# Fitting a nanobody to a helical face of a bacterial SUI1-related protein

The site on this bacterial protein, a relative of translation initiation factor SUI1, poses a problem of mixed chemistry. Its helices place lysines and glutamates beside leucines and a tryptophan, so a binder must cover nonpolar surface without stranding charged groups away from water. Every structure and binding outcome here is computed, and none is measured.

Target sequence: MSKIVYSTDPALQKRCPRCKELEVSCTCAKAARVVEPPTVAKLRLEKSGRGGKTVTVIFDLPNDPAWLAELAGKLKKGCGVGGSAGEGRVEIQGDQREKLRELLPKLGFKTVKG

Starting nanobody: QVQLVESVGGLVQPGDSLRLSCAASGPDFDFFAMAWFRQVPGKEREFVSHILMEGNTKYADSVEGRFTISRDSAKRTVYLQMNTLAPEDTAAYYCAATERIPLNPRRPGSYDSWGQGTLVTVSS

Predicted structure:
């Protein structure tokens, strides 16, 4: 009968809060973990600044500046208008929901809500 | 799907420079995230560099400061300028692309299209 050493050491029973693996087995720092982009795009219209100009906002996005800037760049180019990115959001000038429903699936979003 | 064709690699001496190019066919070149990977036989493909549509670049630590990625939309081509080459840079180099916006561009799985690879050999 093979022997399996079972440890009751509390450190061996702790789990990584991100990946939920035991800390001794956690590979977050050693193996590349793929953090997947979101598959749901959430849209809403907002009024921007003084004058109340309409913008279309994509929100609840990862707050990764380079990723957000890339998304904003693709959407601005595809919609032919200006926009901005930051704090987990991308804003596109005007009501661009129809164009965004065409563009966002090409960028890997499976669902567009709004 | 975009088709990617890498330029001819080569045999060079340590300290030399070499520029690889990757020509892309198909629509939407300006929308792609593009990357270079390399592979030594018996090992997994290793990230070298990537460039996003907005010009944001990242490099593997082992090549940062020596390699430069760039793109030319008019020629539909991405480049890898490799300076100060060392024997450790010997590998098959692959161009990769995706329309998705990779949150982790260092992973090969982030890319949908791949070139056939081109060999760069740096003499030891």
């Amino acid at each position: 009968m093979s022997k399996i050493v079972y440890s009751t050491d509390p450190a061996l029973q702790k789990r990584c809060p991100r990946c939920k693996e035991l800390e001794v087995s956690c590979t977050c720092a050693k193996a590349a973990r793929v953090v997947e982009p979101p598959t749901v795009a959430k849209l809403r219209l907002e009024k921007s600044g003084r004058g109340g100009k309409t913008v279309t906002v994509i929100f609840d996005l990862p707050n990764d500046p380079a990723w957000l800037a890339e998304l904003a760049g693709k959407l601005k180019k595809g919609c032919g208008v200006g926009g901005s990115a930051g704090e987990g959001r991308v804003e596109i000038q005007g009501d661009q929901r129809e164009k965004l429903r065409e563009l966002l699936p090409k960028l890997g979003f499976k669902t567009v809500k709004g | 799907q975009v088709q990617l064709v890498e330029s001819v690699g080569g045999l060079v001496q340590p300290g030399d420079s070499l520029r690889l190019s990757c020509a892309a066919s198909g629509p939407d070149f300006d929308f792609f995230a593009m990357a270079w990977f390399r592979q030594v036989p018996g090992k997994e493909r290793e990230f070298v560099s990537h460039i996003l549509m907005e010009g944001n670049t990242k490099y593997a630590d082992s090549v940062e400061g020596r390699f430069t990625i760039s793109r030319d939309s008019a020629k539909r081509t991405v480049y890898l300028q490799m300076n100060t080459l060392a024997p450790e840079d010997t590998a098959a180099y692959y161009c990769a692309a995706t329309e998705r916006i990779p949150l982790n561009p260092r992973r090969p799985g982030s890319y949908d299209s791949w070139g056939q690879g081109t060999l760069v050999t740096v003499s030891s």

Numbering runs sequentially along each chain, without an antibody scheme. Residues belong to the nanobody unless marked as the target's. Each candidate is built on, and compared with, the baseline, which is the best design so far. The starting nanobody has no reliable modelled binding mode.

## 1. Glu99Ala + Arg100Lys + Ile101Val

This CDR3 change is predicted to help binding and becomes the baseline. A defined complex appears. Val101 lies against target Trp67, Glu70, Leu71 and Leu107, a largely nonpolar patch suited to a branched hydrocarbon, and its backbone hydrogen-bonds to target Trp67 and Leu107. The backbones of Ala99 and Lys100 bond to target Lys74, while Lys100 also rests on target Leu107 and Gly108. No single substitution can be credited.

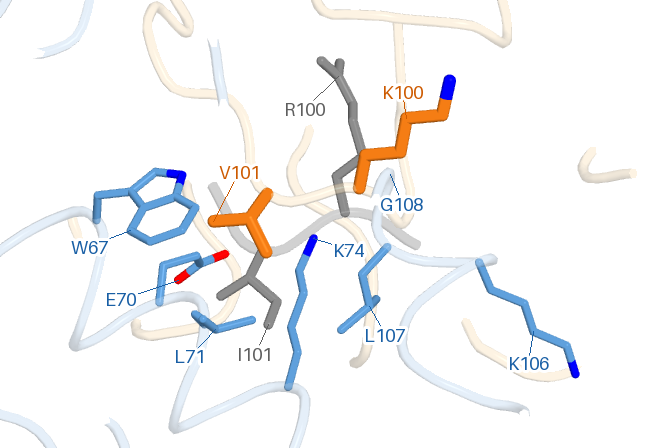
Ile101Val and Arg100Lys near target Trp67, Leu71, Lys74 and Leu107, with old side chains gray, new ones orange and target residues blue. Here and below, any dashes link polar atoms that lie close in one sampled model; the description keeps to bonds found in a majority of the models.

## 2. Met53Phe + Asn56Gly

Against the baseline, Met53Phe + Asn56Gly is predicted to make a much better binder, and both are kept. In CDR2, Phe53 retains methionine's contacts with target Gly73 and Lys74 and adds target Lys77. A flat ring plausibly suits the exposed glycine and the lysines' hydrocarbon stems. Position 56 has no lasting contact either way, though glycine may alter the loop. Glu54 also settles against target Ala69 and Glu70, and the Phe31 backbone bonds to target Lys74.

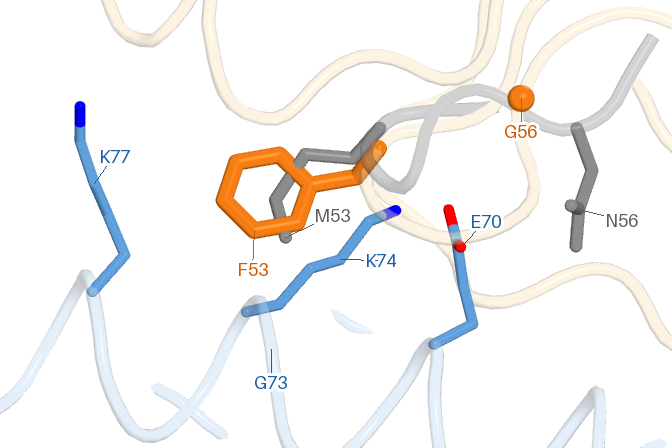
Met53Phe and Asn56Gly with target Glu70, Gly73, Lys74 and Lys77.

## 3. Asp30Trp + Glu54Gln

The Asp30Trp + Glu54Gln candidate's affinity is estimated to be far below the baseline's, and it is dropped. Asp30 in CDR1 only grazes target Lys77, while Glu54 meets target Ala69, Glu70 and Gly73. After substitution, no dependable pose remains. Removing two acids near a lysine-rich face may matter, as may tryptophan's bulk.

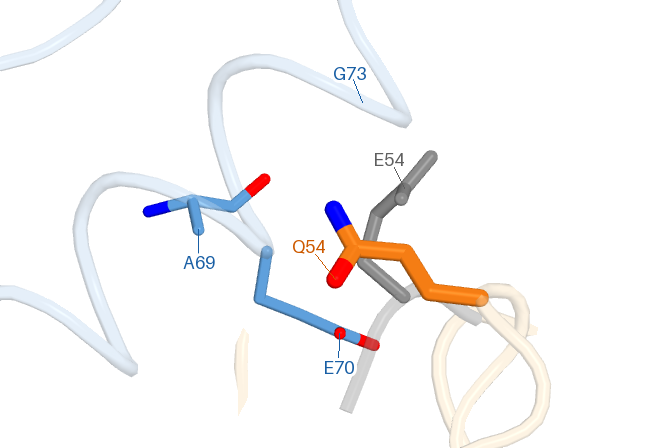
Glu54Gln overlaid on the baseline pose, beside target Ala69, Glu70 and Gly73.

## 4. Leu52Phe + Pro102Tyr + Leu103Val

The predicted effect of these substitutions is a large reduction in binding, so the baseline stands. There, Leu52 touches target Glu70, Pro102 brushes target Trp67, and Leu103 lies on target Val35, Glu36, Pro37 and Trp67. The candidate cannot be placed reliably. The new rings may crowd the helix, and the shorter valine may give up nonpolar contact.

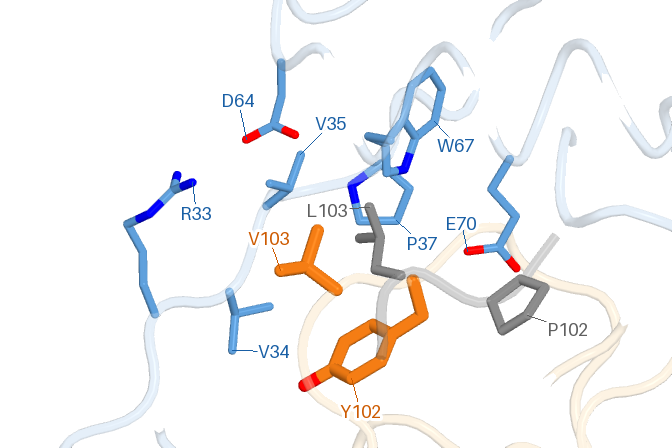
Leu103Val and Pro102Tyr with target Val35, Pro37, Trp67 and Glu70.

## 5. Phe31Leu + Pro102Gly

Next to the baseline, Phe31Leu + Pro102Gly binds better in the model and is carried forward. Leu31 keeps phenylalanine's contacts with target Lys74 and Lys77 but loses target Gly78 and Leu103. Gly102 forms a backbone hydrogen bond to target Glu70, plausibly using the amide hydrogen that proline lacks.

The nanobody shifts. Asp28 meets target Lys106, Asp30 meets target Lys77 and Val101 gains contact with target Leu107, while CDR2 loses contacts with target Ala69 and Glu70.

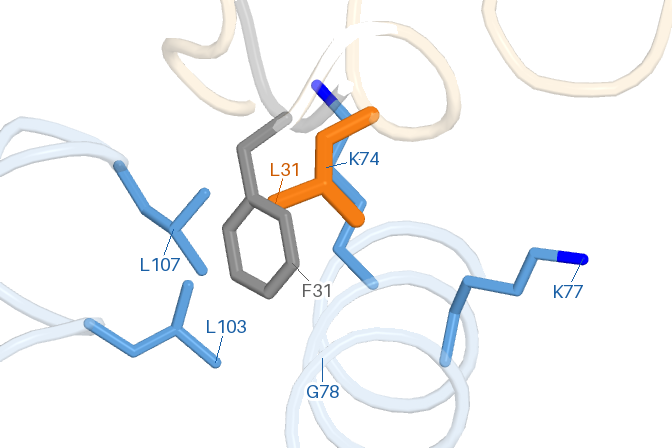
Phe31Leu with target Lys74, Lys77, Gly78 and Leu103.

## 6. Phe53Tyr + Gly102Leu + Gly109Lys

This combination is predicted to be strongly affinity-reducing and is discarded. Tyr53 keeps the ring contacts and adds hydrogen bonds to the backbone of target Gly73 and Lys74. Leu102, however, loses glycine's bond to target Glu70, and Val101 slips off target Leu107 as the pose moves. Position 109 stays out of steady contact. The CDR3 losses appear to outweigh the new bonds.

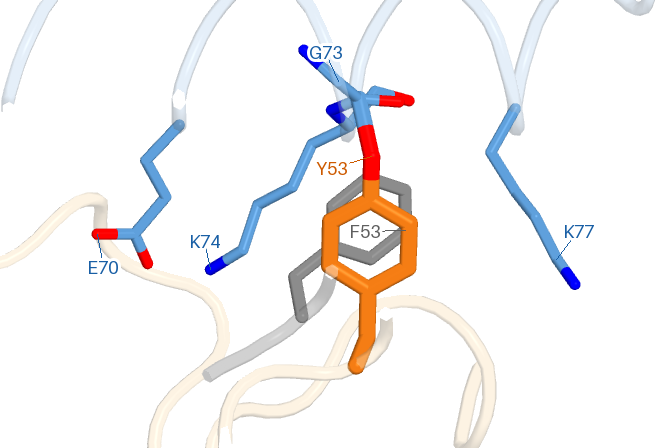
Phe53Tyr with target Gly73, Lys74 and Lys77, the old binder overlaid on the new pose.

## 7. Asp28Glu + Gly102Pro + Asn104Leu

This change is predicted to hurt binding badly and is not kept. The baseline has an Asp28 salt bridge to target Lys106, the Gly102 bond to target Glu70, and Asn104 against target Ala32. The candidate has no trustworthy pose. Proline removes a backbone donor, but earlier baselines dock with Pro102, so the other substitutions may contribute.

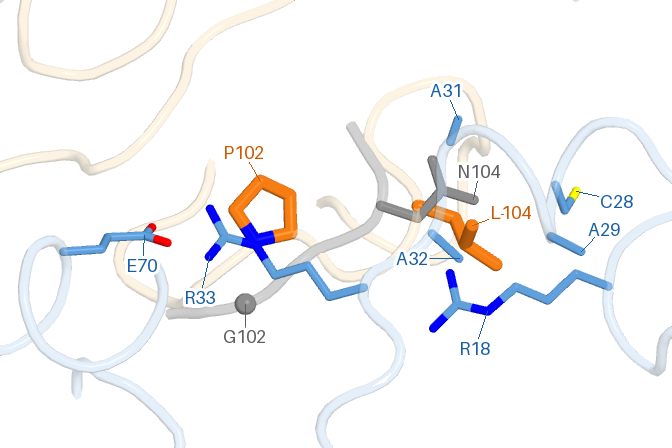
Asn104Leu and Gly102Pro overlaid on the baseline pose, near target Ala32, Arg33 and Glu70.

## 8. Leu31Pro + Ala99Glu + Leu103Pro

Against the baseline, this set is predicted to leave a far poorer binder, and it is rejected. The backbones of Leu31 and Ala99 both hold target Lys74 in the baseline, where Leu103 has no steady partner. The candidate lacks a defined binding mode. Prolines may distort the two loops, and Glu99 restores a charge present in the similarly unplaced starting nanobody.

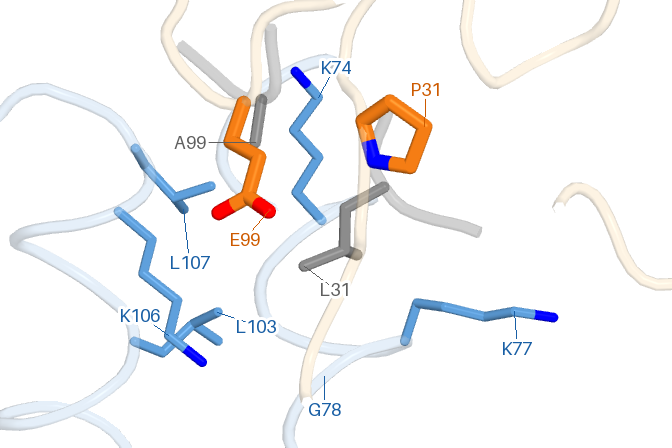
Leu31Pro and Ala99Glu overlaid on the baseline pose, near target Lys74, Lys77 and Lys106.

## 9. Val101Asp + Gly109Ser

This candidate's estimated affinity is much lower than the baseline's, and it is set aside. The model no longer settles on a complex. Gly109 has no regular target contact, which makes Asp101 the likelier cause. It would put a carboxylate where valine covers target Trp67, Leu71 and Leu107, with the like charge of target Glu70 alongside.

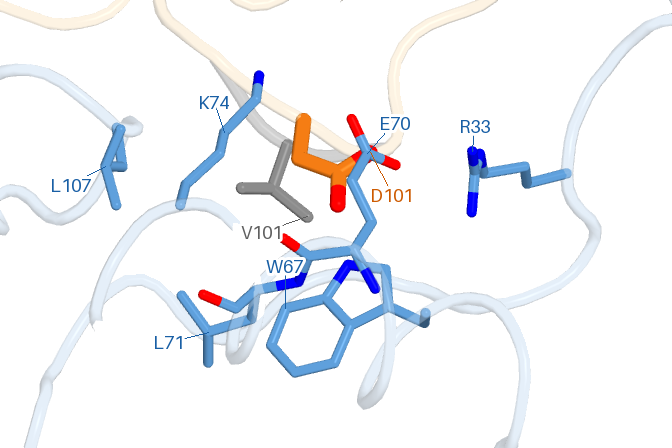
Val101Asp overlaid on the baseline pose, among target Trp67, Glu70, Leu71 and Leu107.

## 10. Lys100Arg + Leu103Phe

The computed effect of Lys100Arg + Leu103Phe is a reduction in binding, so neither is kept. Arg100 preserves the backbone bond to target Lys74 and the contact with target Leu107, but loses target Gly108. Asp28 also stops resting on target Lys106. Position 103 finds no steady partner as either residue. Arginine's broader tip may fit less well despite carrying the same charge.

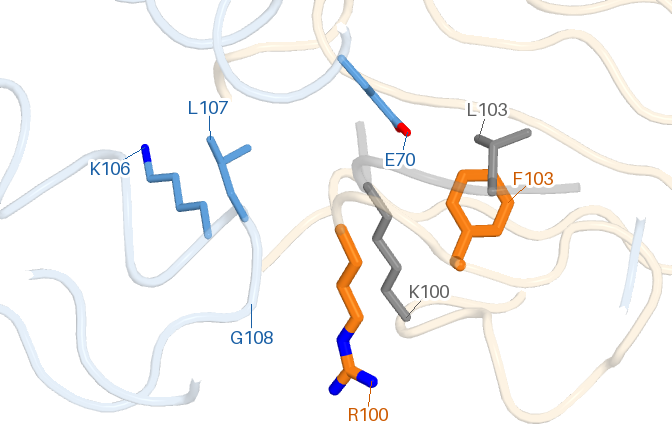
Lys100Arg and Leu103Phe with target Lys106, Leu107 and Gly108.

## 11. Gly102Ala + Asn104Leu

Next to the baseline, this candidate is modelled to bind far worse and is dropped. Ala102 loses the bond to target Glu70, and position 104 trades target Ala32 for target Arg18. In the shifted pose, Val101 loses both its packing and its backbone bond with target Leu107. Even a methyl at 102 may disturb the loop, although Leu104 could share responsibility.

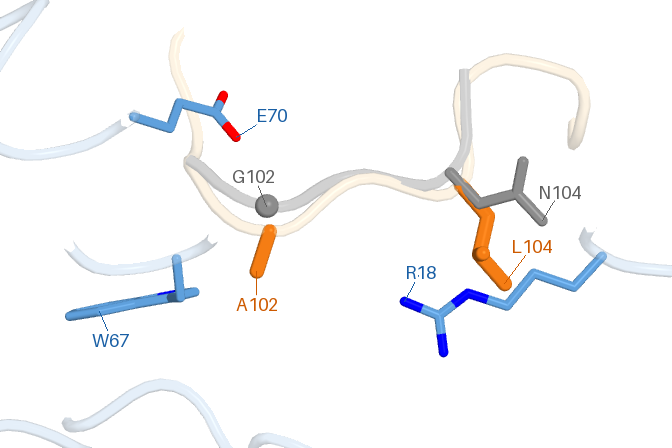
Asn104Leu and Gly102Ala with target Arg18, Trp67 and Glu70, the old binder overlaid on the new pose.

## 12. Asp30Asn + Arg107Ser

This pair is strongly affinity-reducing in the prediction, leaving the baseline in place. Asp30 lies against target Lys77 and CDR3's Arg107 just reaches target Cys19, but the candidate has no credible pose. Asparagine removes a charge complementary to lysine. Still, these modest contacts do not explain so large a loss.

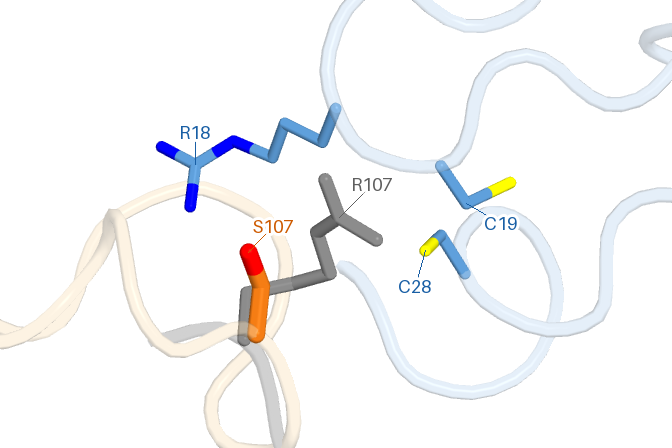
Arg107Ser overlaid on the baseline pose, near target Arg18, Cys19 and Cys28.

## 13. Leu31Met + Arg107Asn

This change is predicted to hurt binding and is not adopted. Met31 keeps the backbone bond to target Lys74, but its side chain leaves target Lys74 and Lys77 for target Leu103. Asn107 loses arginine's faint touch on target Cys19. Branched leucine may cover the lysine stems better than flexible methionine does.

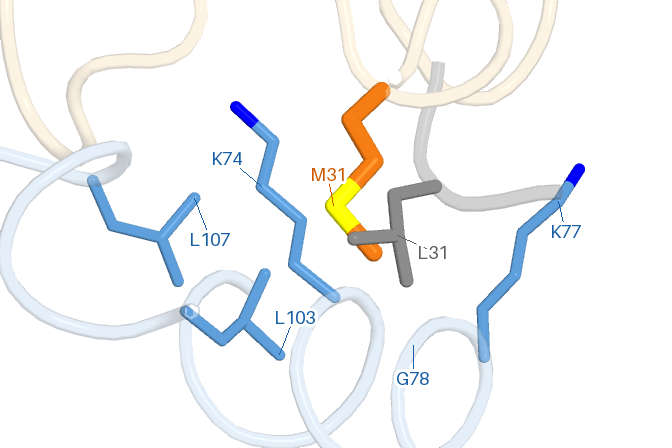
Leu31Met with target Lys74, Lys77 and Leu103.

## 14. Gly102Leu + Gly109Leu

Against the baseline, this pair is predicted to give a much poorer binder, and it is discarded. Leu102 only skims target Trp67 and forfeits the bond to target Glu70, while position 109 remains uninvolved. The pose moves, bringing Leu103 onto target Pro37 but taking Val101 off target Leu107. The same losses occur in candidates 6 and 11, suggesting that a side chain at 102 unseats its neighbour.

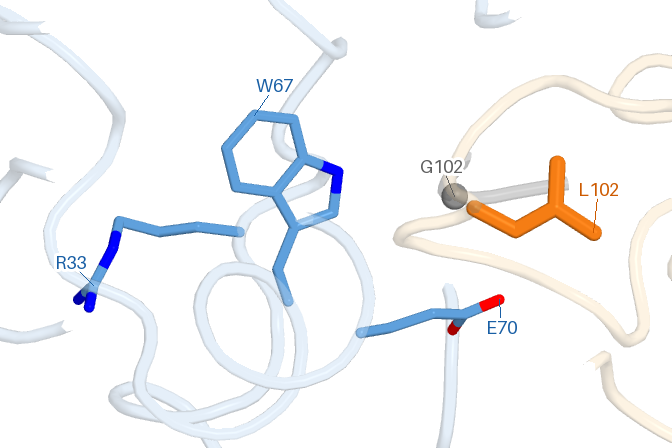
Gly102Leu with target Arg33, Trp67 and Glu70.

## 15. Asp28Phe + Asn104Asp

This candidate's affinity is estimated to be close to that of the baseline, which is retained. Phe28 gives up the salt bridge to target Lys106 and spreads across target Glu102, Leu103 and Lys106. Asp104 weakens the contact with target Ala32. As the pose shifts, Leu31 reaches target Gly78 and Leu103 reaches target Arg33. Added packing may roughly repay the lost ion pair.

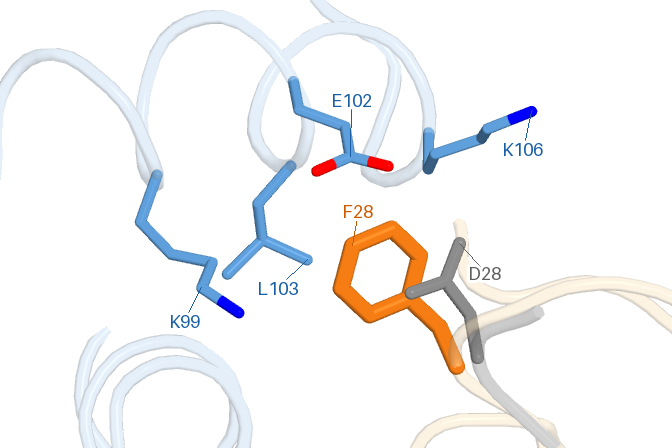
Asp28Phe with target Glu102, Leu103 and Lys106, the old binder overlaid on the new pose.

## 16. Asp28Tyr + Asp30Tyr + Val101His

The predicted effect of this set is a large reduction in binding, and it is rejected. No reliable complex forms. The substitutions remove the acids facing target Lys106 and Lys77 and put a larger, polar ring where valine meets target Trp67, Leu71 and Leu107. Together with candidate 9, this suggests that position 101 tolerates polarity poorly, though neither isolates it.

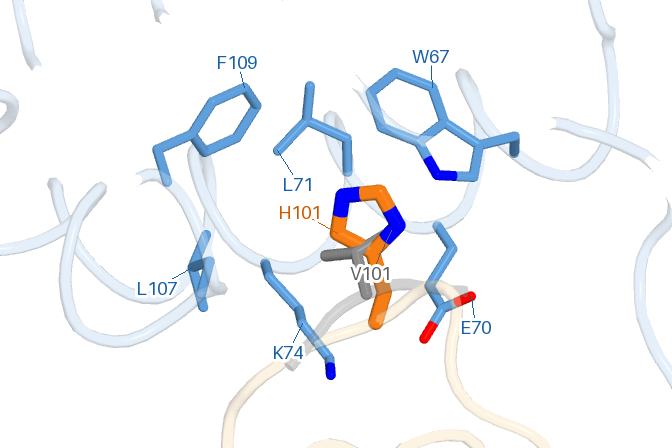
Val101His overlaid on the baseline pose, among target Trp67, Leu71 and Leu107.

## 17. Asp28Tyr + Phe32Leu + Met34Val

Next to the baseline, this CDR1 candidate is predicted to bind better, and it takes over. Tyr28 replaces the salt bridge with ring contacts to target Leu103 and Lys106 and a hydrogen bond to target Glu102. Tyrosine thus offers both nonpolar cover and a polar tip, and is evidently not enough by itself to cause the loss in candidate 16. Positions 32 and 34 make no steady contact before or after, but could help by reshaping the loop.

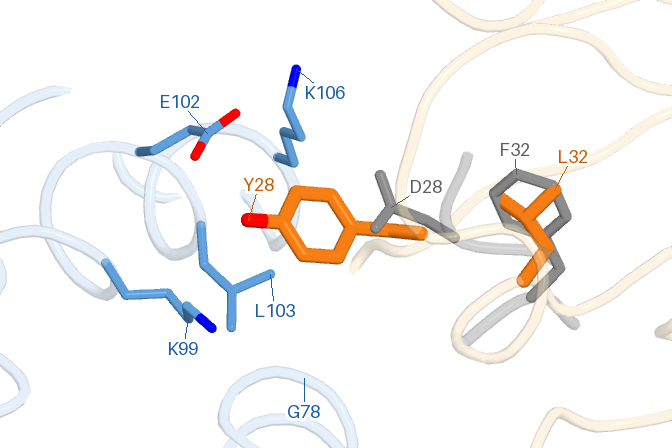
Asp28Tyr and Phe32Leu with target Glu102, Leu103 and Lys106.

## 18. Glu54Asp + Ala99Leu

Glu54Asp + Ala99Leu is affinity-enhancing in the model and becomes the baseline. Leu99 keeps alanine's backbone bond to target Lys74 and extends to target Lys106, probably covering its hydrocarbon stem. Position 54 now has no lasting contact with either acid, and Asp30 comes away from target Lys77. The new leucine contact is the more visible explanation, though it is not tested alone.

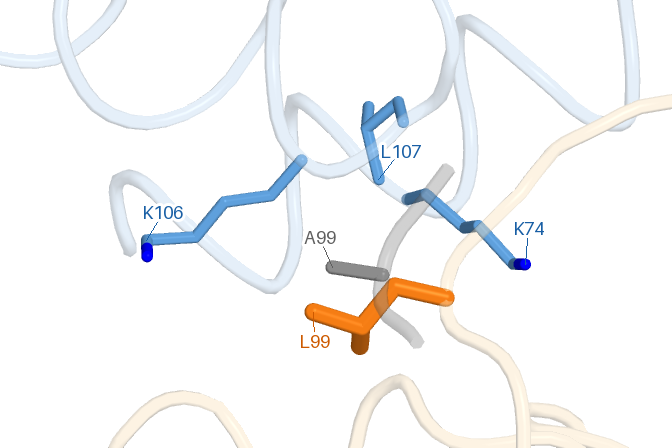
Ala99Leu with target Lys74, Lys106 and Leu107.

## 19. Tyr28Phe + Leu31Trp

This change is predicted to hurt binding greatly and is dropped. Lacking the hydroxyl, Phe28 loses the bond to target Glu102, along with the contact to target Gly78. Trp31 gains target Leu107 and a backbone bond to target Lys74 but leaves target Lys77.

The pose shifts. Phe53 gains contact with target Glu70 but loses its backbone bond to target Lys77, Leu99 leaves target Lys106, and Lys100 loses its bond to target Lys74. The bulky indole may be prying neighbouring loops out of place.

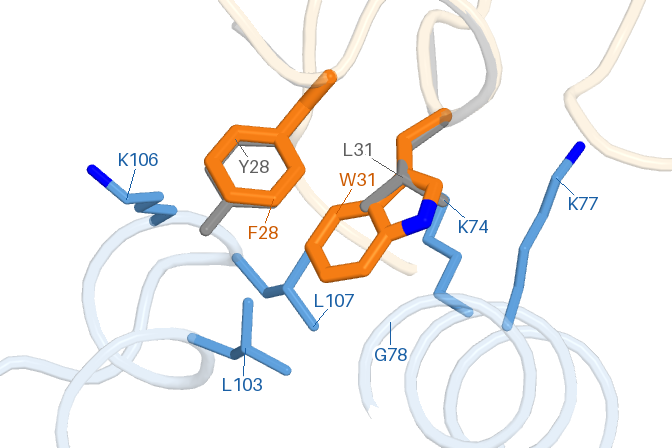
Leu31Trp and Tyr28Phe with target Lys74, Lys77, Leu103 and Lys106, the old binder overlaid on the new pose.

## The resulting design

The best design overall is candidate 18, which accumulates the substitutions of candidates 1, 2, 5, 17 and 18. It is predicted to bind far better than the starting nanobody, with a confidently modelled interface.

Final nanobody: QVQLVESVGGLVQPGDSLRLSCAASGPYFDLLAVAWFRQVPGKEREFVSHILFDGGTKYADSVEGRFTISRDSAKRTVYLQMNTLAPEDTAAYYCAATLKVGLNPRRPGSYDSWGQGTLVTVSS

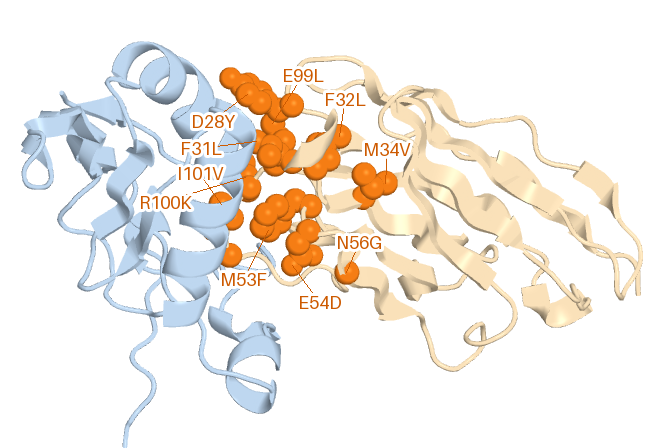
The final complex, with the target pale blue, the nanobody pale orange and side chains that differ from the start as orange spheres.

## What this target wants

The predictions favor a CDR3 stretch that combines nonpolar packing with backbone hydrogen bonds. Position 101 suits a compact hydrophobe such as valine, seated on target Trp67, Leu71 and Leu107. Glycine at 102 lets the backbone bond to target Glu70. Leu99 and Lys100 hold target Lys74 through their backbones, with leucine reaching target Lys106 and lysine lying along target Leu107 and Gly108.

Around this core, the models prefer tyrosine at 28 to bond with target Glu102 and cover target Leu103 and Lys106. They favor leucine at 31 among target Lys74, Lys77, Gly78 and Leu103, and phenylalanine at 53 over target Gly73 and Lys74. Much of the contact with these lysines comes from hydrocarbon and backbone, without a salt bridge.

The predictions disfavor polar or charged residues at 101, side chains at 102, and proline, methionine or tryptophan at 31. Every candidate that replaces Asp30 also fares poorly, although that residue has no steady contact in the final complex. Because all substitutions come in groups, these single-position preferences remain inferences.